Side-chain swaps in a minibinder against a DUF615 domain-containing protein

The target was a DUF615 domain-containing protein from Betaproteobacteria.

Target sequence: MESSRPSKTKQKKQMEELQNIGKALVELPKDVLKKLDLPDYLRDEVLEAKNIPQNGAKRRQLQFIGKIMRKIEVDPIREQLEQLKQPSAQEVKLLHATESWREKMIKNDESYKEFIDIYQTADSTKLKELISSCRGPATSSSKSSYRSLFRVISRYIEEKKD

Starting binder sequence: MSEDEEGRSRRERAQEALQRLMDPLFIVLDKAESTGDPEEARELLSRAEFMIDSFLPGSPLYGFYMRNPDFRKIIEELRRLRRRQ

In silico complex, binder last:
């Protein structure tokens, strides 16, 4: 039923938004895409678009996907895409472990020594420099060191998993 | 509660959303850089781009986000890693 029609400017914005959702779907890993709750005909077209090299044919397939999405309810798809922005269970575990180590090592040297005993490939000189910077006065340098310490810790944790 | 608290709450929520994203983004980017699997690298970069989509140009607070040096670093690293693909 055509009870009302958006303006031409609103239609262009809506089509651009739908194309962006379609592009996001095409960029997803195949395993993730196959698990999404999508109409089968939409999933099939997205999977085909993934197989097309970057050129005019892919652009046309993305436009076709956008046209399909005008005829369905896209809010459930948008909600599923938003949920994918959440970290994975593995990433949450790594995040929490890294944050815990960072906080403990800033607070005391015993935790630093424990970390070095577990992660024996760690560059102890670099870690001490970062920890010392984080314990110092709040400056742009200490804030940078806080983030750098996180990245260094998370890398050592992941390295050992191998 | 006052109108200042509502405005501060909105800015605080925006800052908190950005801060919650920084560490996960660096984990994803670090893995994308370190993996030996080119397909895994492409998938991780696509996820990082998807994670920051609401903070890119066109966002009402884009100028605010770009004043964050960690966010700028994420943008720079993402662009650098994409060029390697």
């Amino acid at each position: 039923m055509e009870s009302s029609r958006p303006s031409k400017t609103k239609q262009k914005k809506q089509m651009e938004e739908l194309q962006n959702i379609g592009k996001a779907l095409v960029e997803l890993p195949k395993d993730v895409l196959k698990k999404l709750d999508l109409p089968d005909y939409l999933r099939d077209e997205v999977l085909e678009a993934k197989n097309i090299p970057q050129n005019g044919a892919k652009r046309r397939q993305l436009q076709f996907i956008g046209k399909i999405m005008r005829k369905i309810e896209v809010d459930p798809i948008r909600e599923q895409l938003e949920q994918l922005k959440q970290p994975s269970a593995q990433e949450v575990k790594l995040l929490h472990a890294t944050e815990s180590w960072r906080e403990k090592m800033i607070k005391n040297d015993e935790s630093y020594k424990e970390f070095i005993d577990i992660y024996q490939t760690a560059d102890s000189t670099k870690l001490k420099e970062l920890i010392s910077s984080c314990r110092g006065p709040a400056t742009s340098s200490s804030k940078s060191s806080y983030r750098s310490l996180f990245r260094v810790i998370s890398r050592y944790i992941e390295e050992k998993k191998d | 509660m006052s109108e200042d608290e509502e405005g501060r709450s909105r800015r605080e929520r925006a800052q908190e959303a950005l801060q919650r994203l920084m560490d996960p983004l660096f984990i994803v980017l670090d893995k994308a850089e370190s993996t030996g699997d080119p397909e895994e690298a492409r998938e991780l970069l696509s996820r990082a781009e998807f994670m920051i989509d609401s903070f890119l140009p066109g966002s009402p607070l884009y100028g605010f986000y770009m004043r964050n040096p960690d966010f700028r670093k994420i943008i720079e690293e993402l662009r650098r890693l994409r060029r390697r693909q």

All structures and binding outcomes described here were computed, not measured.

Design 1. I27M/E43Q made little difference to predicted binding, and the starting binder remained the current lead. On binder helix 2, I27 rested against the hydrophobic target residues L94, L95 and F150. Methionine kept these contacts and also reached target E91, suggesting that a flexible nonpolar chain could serve here. On helix 3, E43 had no steady partner, and glutamine only grazed target K35.

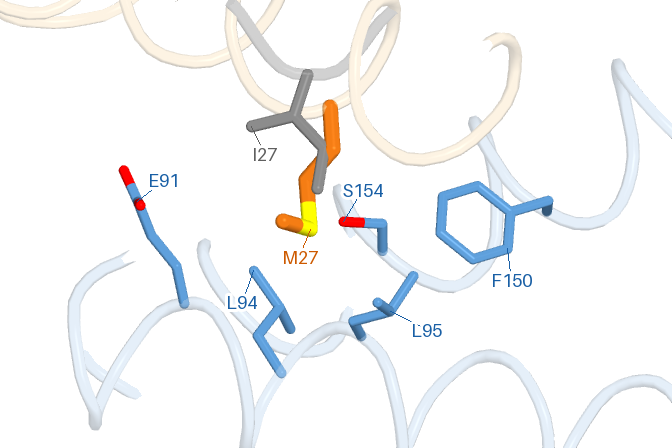
I27M beside target E91, L94, L95, F150 and S154, with the old side chain in gray, the new one in orange and target residues in blue. Each close-up shows one of several predicted models, with close polar atoms joined by dashes; the discussion ignores those that don't recur across predictions.

Design 2. M51W was introduced, and the binder was now predicted to bind far less readily. M51, on helix 3, had only brushed target K85, yet with tryptophan the complex could not be modelled reliably. The large ring may have crowded the interface or disturbed the binder's own packing, but no contacts were available to test either idea. The swap was dropped.

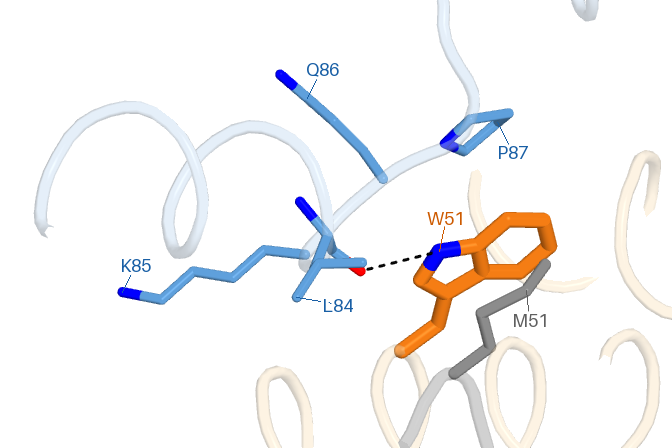
M51W with target L84, K85, Q86 and P87.

Design 3. The computed binding call for F50L was a gain. The phenylalanine on helix 3 had lain against target A24, L81 and K85, whereas leucine settled against L84 and K85. Elsewhere, binder F26 gained contact with target F150, and binder K73 no longer sat near the like-charged target R151. Leucine probably fitted this largely nonpolar site better than a rigid aromatic ring. This design became the current lead.

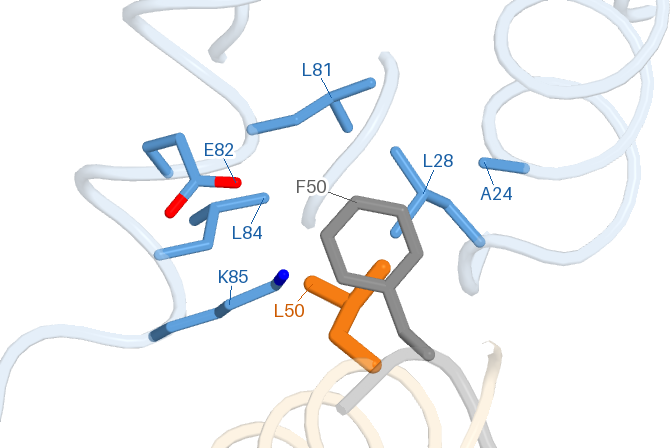
F50L among target A24, L28, L81, E82, L84 and K85.

Design 4. With D30E/S46M in place, predicted binding fell sharply. On helix 2, glutamate preserved the salt bridges of D30 to target R151 and R155 but lost its close packing against R155, and binder E77 lost its bridge to R151. On helix 3, S46 had touched target P29, and methionine extended to L28 as well. Either longer chain may have strained the fit, but their effects could not be separated. Neither was kept.

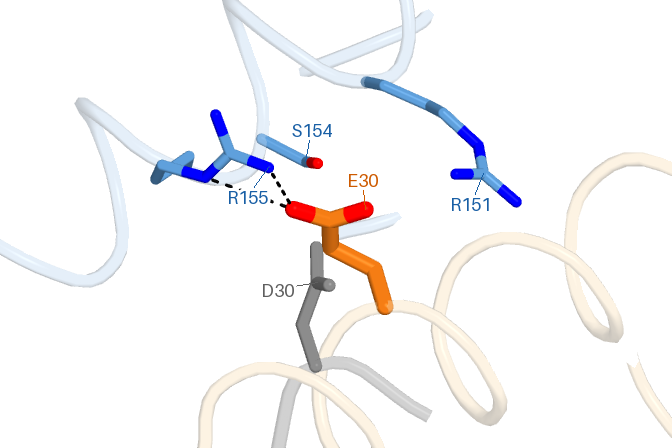
D30E next to target R151, S154 and R155.

Design 5. M22W/F26E probably impaired binding, according to the prediction, and was rejected. Both swaps lay on helix 2. Tryptophan leaned on target R147 as M22 had. Glutamate retained the contacts of F26 with target F150 and R151 and formed a salt bridge to R151, but no longer reached R147. An added charge pair thus did not ensure a better design, although the cost could have come from either swap.

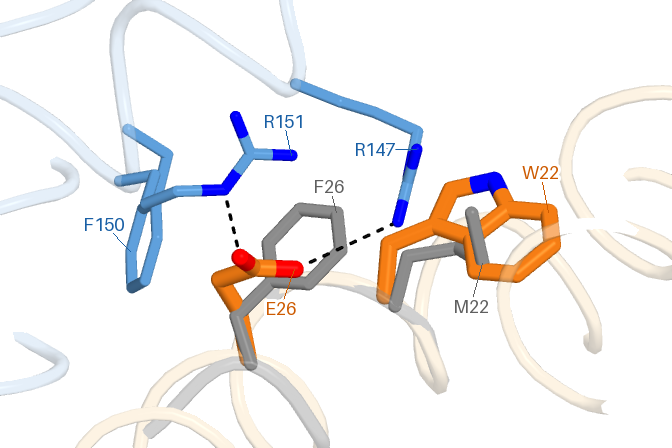
M22W/F26E with target R147, F150 and R151.

Design 6. After I27Q/E77P, the binder was expected to engage the target much less readily, and no dependable bound arrangement emerged. In the current lead, I27 had met target E91, L94, L95 and F150, while E77 on helix 5 paired with target R151. Glutamine offered a polar amide to a mostly hydrophobic patch, and proline removed a charge and could have distorted the helix. Either might explain the result, and both were discarded.

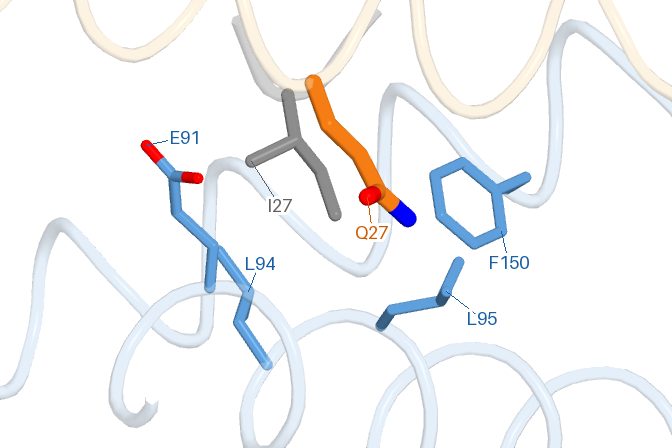
I27Q laid onto the earlier design's pose, with target E91, L94, L95 and F150.

Design 7. For D53R/P57E, the binding call was a predicted gain. D53 on helix 3 had sat close to the like-charged target E27, whereas arginine lay along target K23 and A24. In a binder loop, P57 had lacked a stable contact, and glutamate now touched and hydrogen-bonded to target N20. Hydrogen bonds also appeared from binder S54 to target K85 and from binder R82 to the backbone of target E27. Relief of repulsion and the new polar contacts plausibly helped, though neither swap was tested alone. Both joined F50L in the current lead.

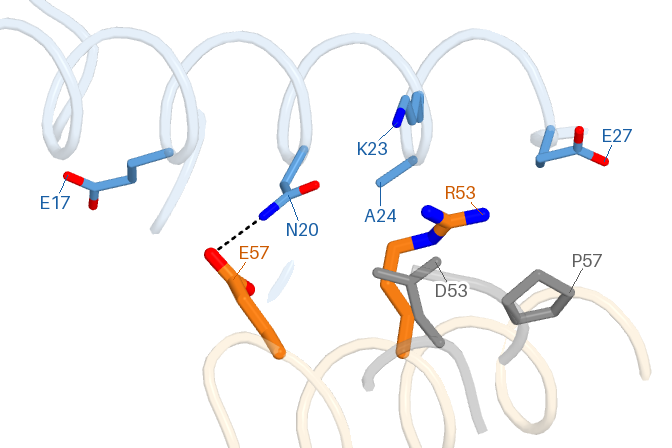
D53R/P57E alongside target E17, N20, K23, A24 and E27.

Design 8. With P24W/R47K, modelled binding dropped steeply. P24 on helix 2 had only skimmed target L95, while tryptophan spread over P87, E91, V92 and L95. On helix 3, lysine kept the salt bridge of R47 to target E91 and its hydrogen bond to the Q86 backbone, but lost contact with K85. Binder Q19, M22 and D23 also parted from target Y146, R147 and R102, respectively. The pair may have shifted helix 2, and it was not retained.

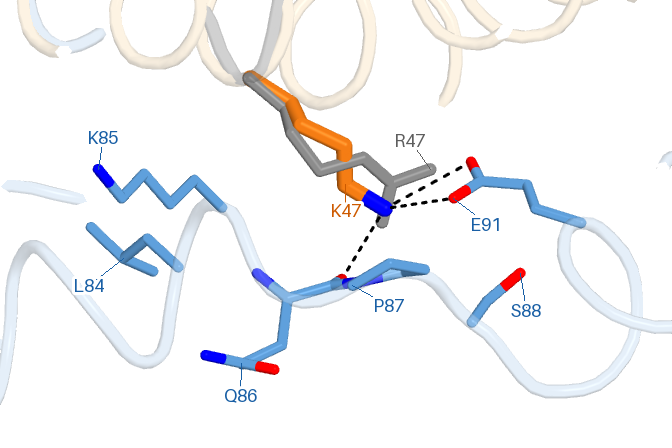
R47K near target L84, K85, Q86, P87, S88 and E91.

Design 9. L50V was predicted to impair binding severely. In the current lead, L50 nestled against target L28, L84 and K85. The shorter valine held L28 and L84 but missed K85, and binder R42 lost its salt bridge to target D31. Since leucine had also outperformed phenylalanine, the site appeared to select for length and shape as well as hydrophobicity. Leucine stayed.

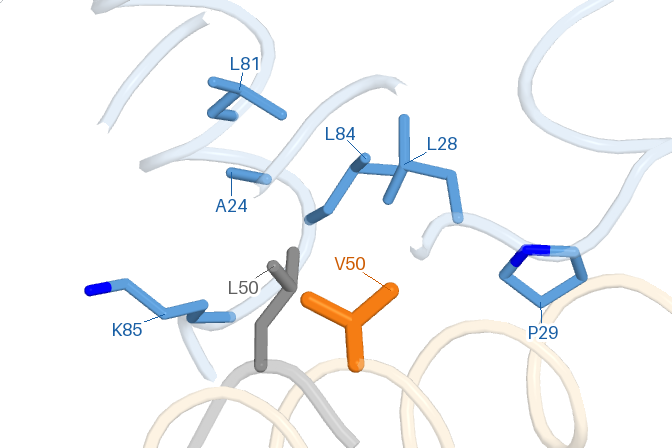
L50V among target A24, L28, P29, L81, L84 and K85.

Design 10. Given Q19D/F26Q, the binder bound less readily in the model. On helix 2, Q19 had rested against target Y146 and R147, but aspartate found no lasting partner. Glutamine at binder position 26 kept target R151 and gave up R147 and F150. Binder D23 gained a salt bridge to R147 while binder D70 lost one. Thinner coverage of this target helix may have caused the decline, and both swaps were set aside.

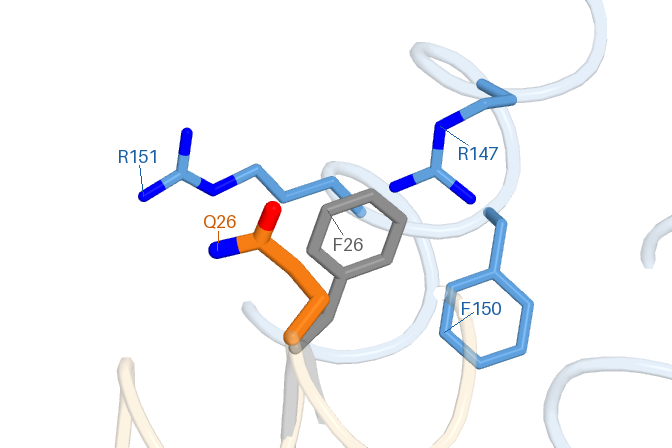
F26Q facing target R147, F150 and R151.

Design 11. The computed call for F26A was essentially no change in binding, and the current lead kept F26. Alanine touched only target R151, giving up the ring's contacts with R147 and F150. The ring therefore seemed dispensable despite its central appearance. Its removal alone was unlikely to explain designs 5 and 10, where the polar replacements or the accompanying swaps may have mattered more.

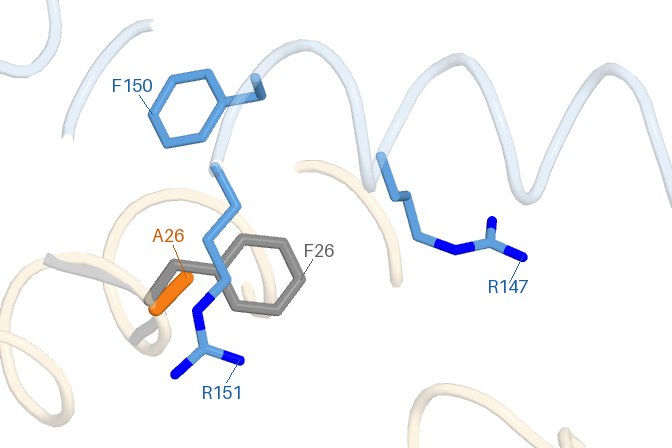
F26A facing target R147, F150 and R151.

Design 12. With D30I/L50Y in place, predicted binding fell. Isoleucine lay against target S154, R155 and E158 but could not reproduce the salt bridges of D30 to R151 and R155. Tyrosine exchanged the leucine's contacts with target L28 and L84 for A24 and L81, resembling the original phenylalanine. Lost charge pairing and the return of an aromatic ring were both plausible costs. Neither swap was carried forward.

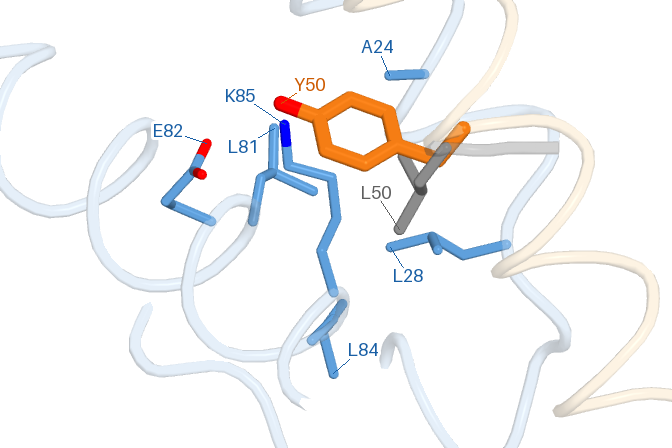
L50Y among target A24, L28, L81, E82, L84 and K85.

Design 13. I27F probably weakened binding greatly, as modelled, and was rejected. Phenylalanine met the same target residues as isoleucine, namely L94, L95 and F150. Along helix 2, however, binder Q19, M22 and F26 lost contact with target Y146, R147 and F150, respectively. Because methionine had been tolerated, the likely difficulty was a broad, rigid ring that kept neighbouring side chains from seating.

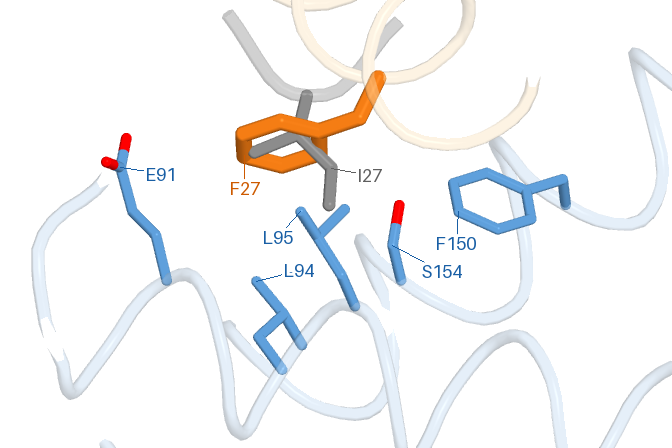
I27F beside target E91, L94, L95, F150 and S154.

Design 14. Carrying Q19N/S46A, the binder was expected to bind much as before, and the current lead stood. Asparagine made only glancing contact with target R147, where Q19 had lain against both Y146 and R147. Alanine touched target P29 just as S46 had. Neither the full reach of the glutamine nor the serine hydroxyl appeared essential, although a new salt bridge from binder R82 to target E27 may have offset small losses.

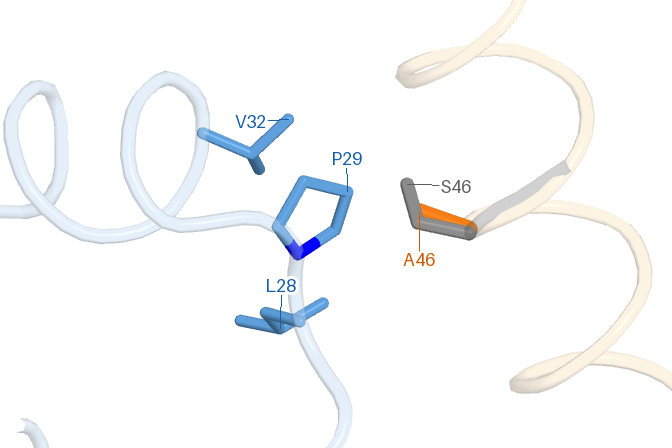
S46A next to target L28, P29 and V32.

Design 15. The binding call for F26W/E39Y was a predicted loss. Despite its size, tryptophan kept only target R151 among the partners of F26. On helix 3, tyrosine replaced the salt bridge from E39 to target K35 with packing against D31, V32 and K35. Binder E43 and E77 also lost their bridges to target K35 and R151, respectively. Weaker charge pairing was a possible cause, but neither swap was isolated, and both were dropped.

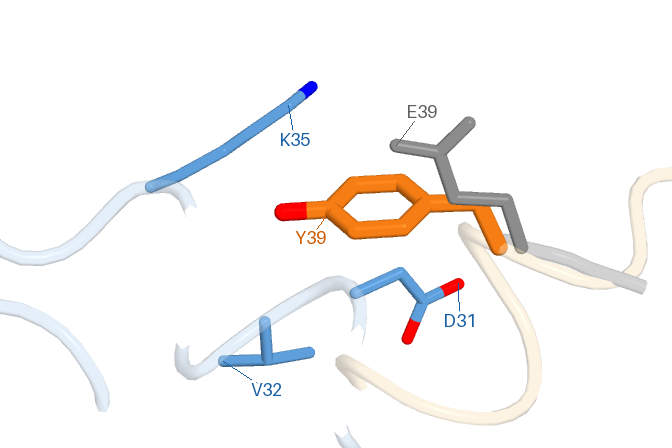
E39Y with target D31, V32 and K35.

Design 16. With D23V, predicted binding fell drastically, and the binder could not be placed on the target with confidence. D23 on helix 2 had touched target F150 and formed a salt bridge with R102, despite lying near the acidic E99. Valine removed the charge behind both the attraction and the repulsion. The result suggested that the salt bridge outweighed the nearby like charge, and aspartate was retained.

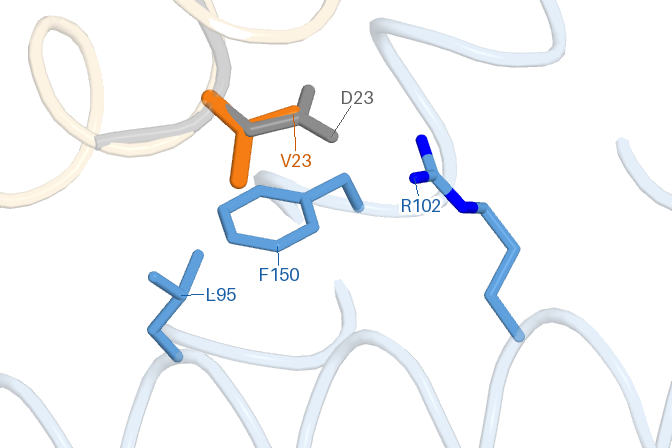
D23V laid onto the earlier design's pose, with target L95, R102 and F150.

Design 17. M22R was predicted to impair binding heavily and was not adopted. Arginine still lay against target R147, as methionine had, but now set one positive charge beside another. Binder F26 lost contact with target R147 and F150, and binder K73 again approached the like-charged target R151. Repulsion from this basic stretch of the target was the likely explanation.

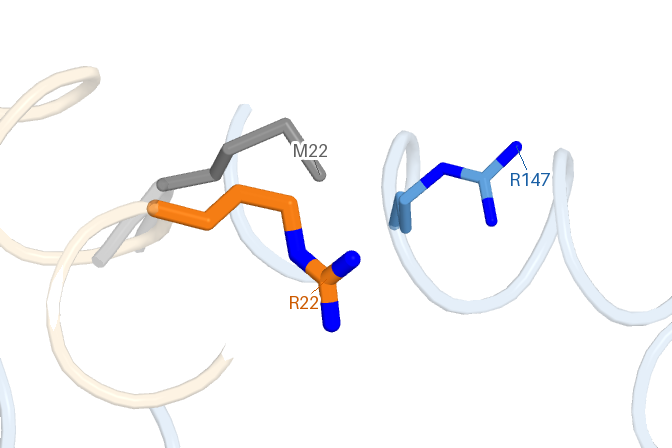
M22R beside target R147.

The best design overall was design 7, which carried F50L/D53R/P57E. It was predicted to bind far better than the starting binder, and its interface was modelled with confidence.

Final binder sequence: MSEDEEGRSRRERAQEALQRLMDPLFIVLDKAESTGDPEEARELLSRAELMIRSFLEGSPLYGFYMRNPDFRKIIEELRRLRRRQ

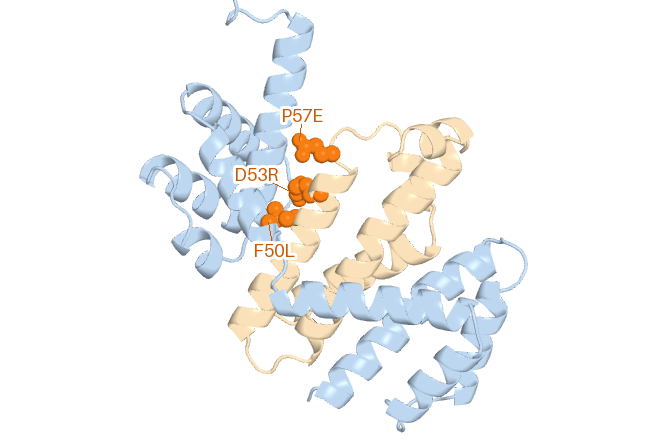
The whole final complex, with the target in pale blue, the binder in pale orange and the side chains of F50L/D53R/P57E as orange spheres.

Overall, the predictions favored an interface carried mainly by binder helices 2 and 3, with medium-sized nonpolar side chains at the hydrophobic sites. Binder position 50 did best with leucine against target L28, L84 and K85, ahead of phenylalanine or valine. Binder position 27 suited isoleucine, or apparently methionine, against target L94, L95 and F150, but not phenylalanine. Uncharged methionine at binder position 22 was preferred to arginine beside target R147.

Around these sites, the predictions favored complementary charge. The clearest case was binder D23 opposite target R102. Evidence from combined swaps also supported keeping binder D30 and E77 near the target's R151 and R155 patch, binder E39 near target K35 and binder R47 near target E91. Binder R53 and E57 were favored together along the target helix running from N20 to E27. Binder position 26 tolerated alanine, and positions 19 and 46 jointly tolerated asparagine and alanine. The changes to avoid, on these predictions, were removing paired acidic groups, placing positive charge beside target R147 and putting tryptophan at binder position 51. Designs with added bulk at binder position 24 or 46 also fared poorly, even though the larger side chains touched more of the target.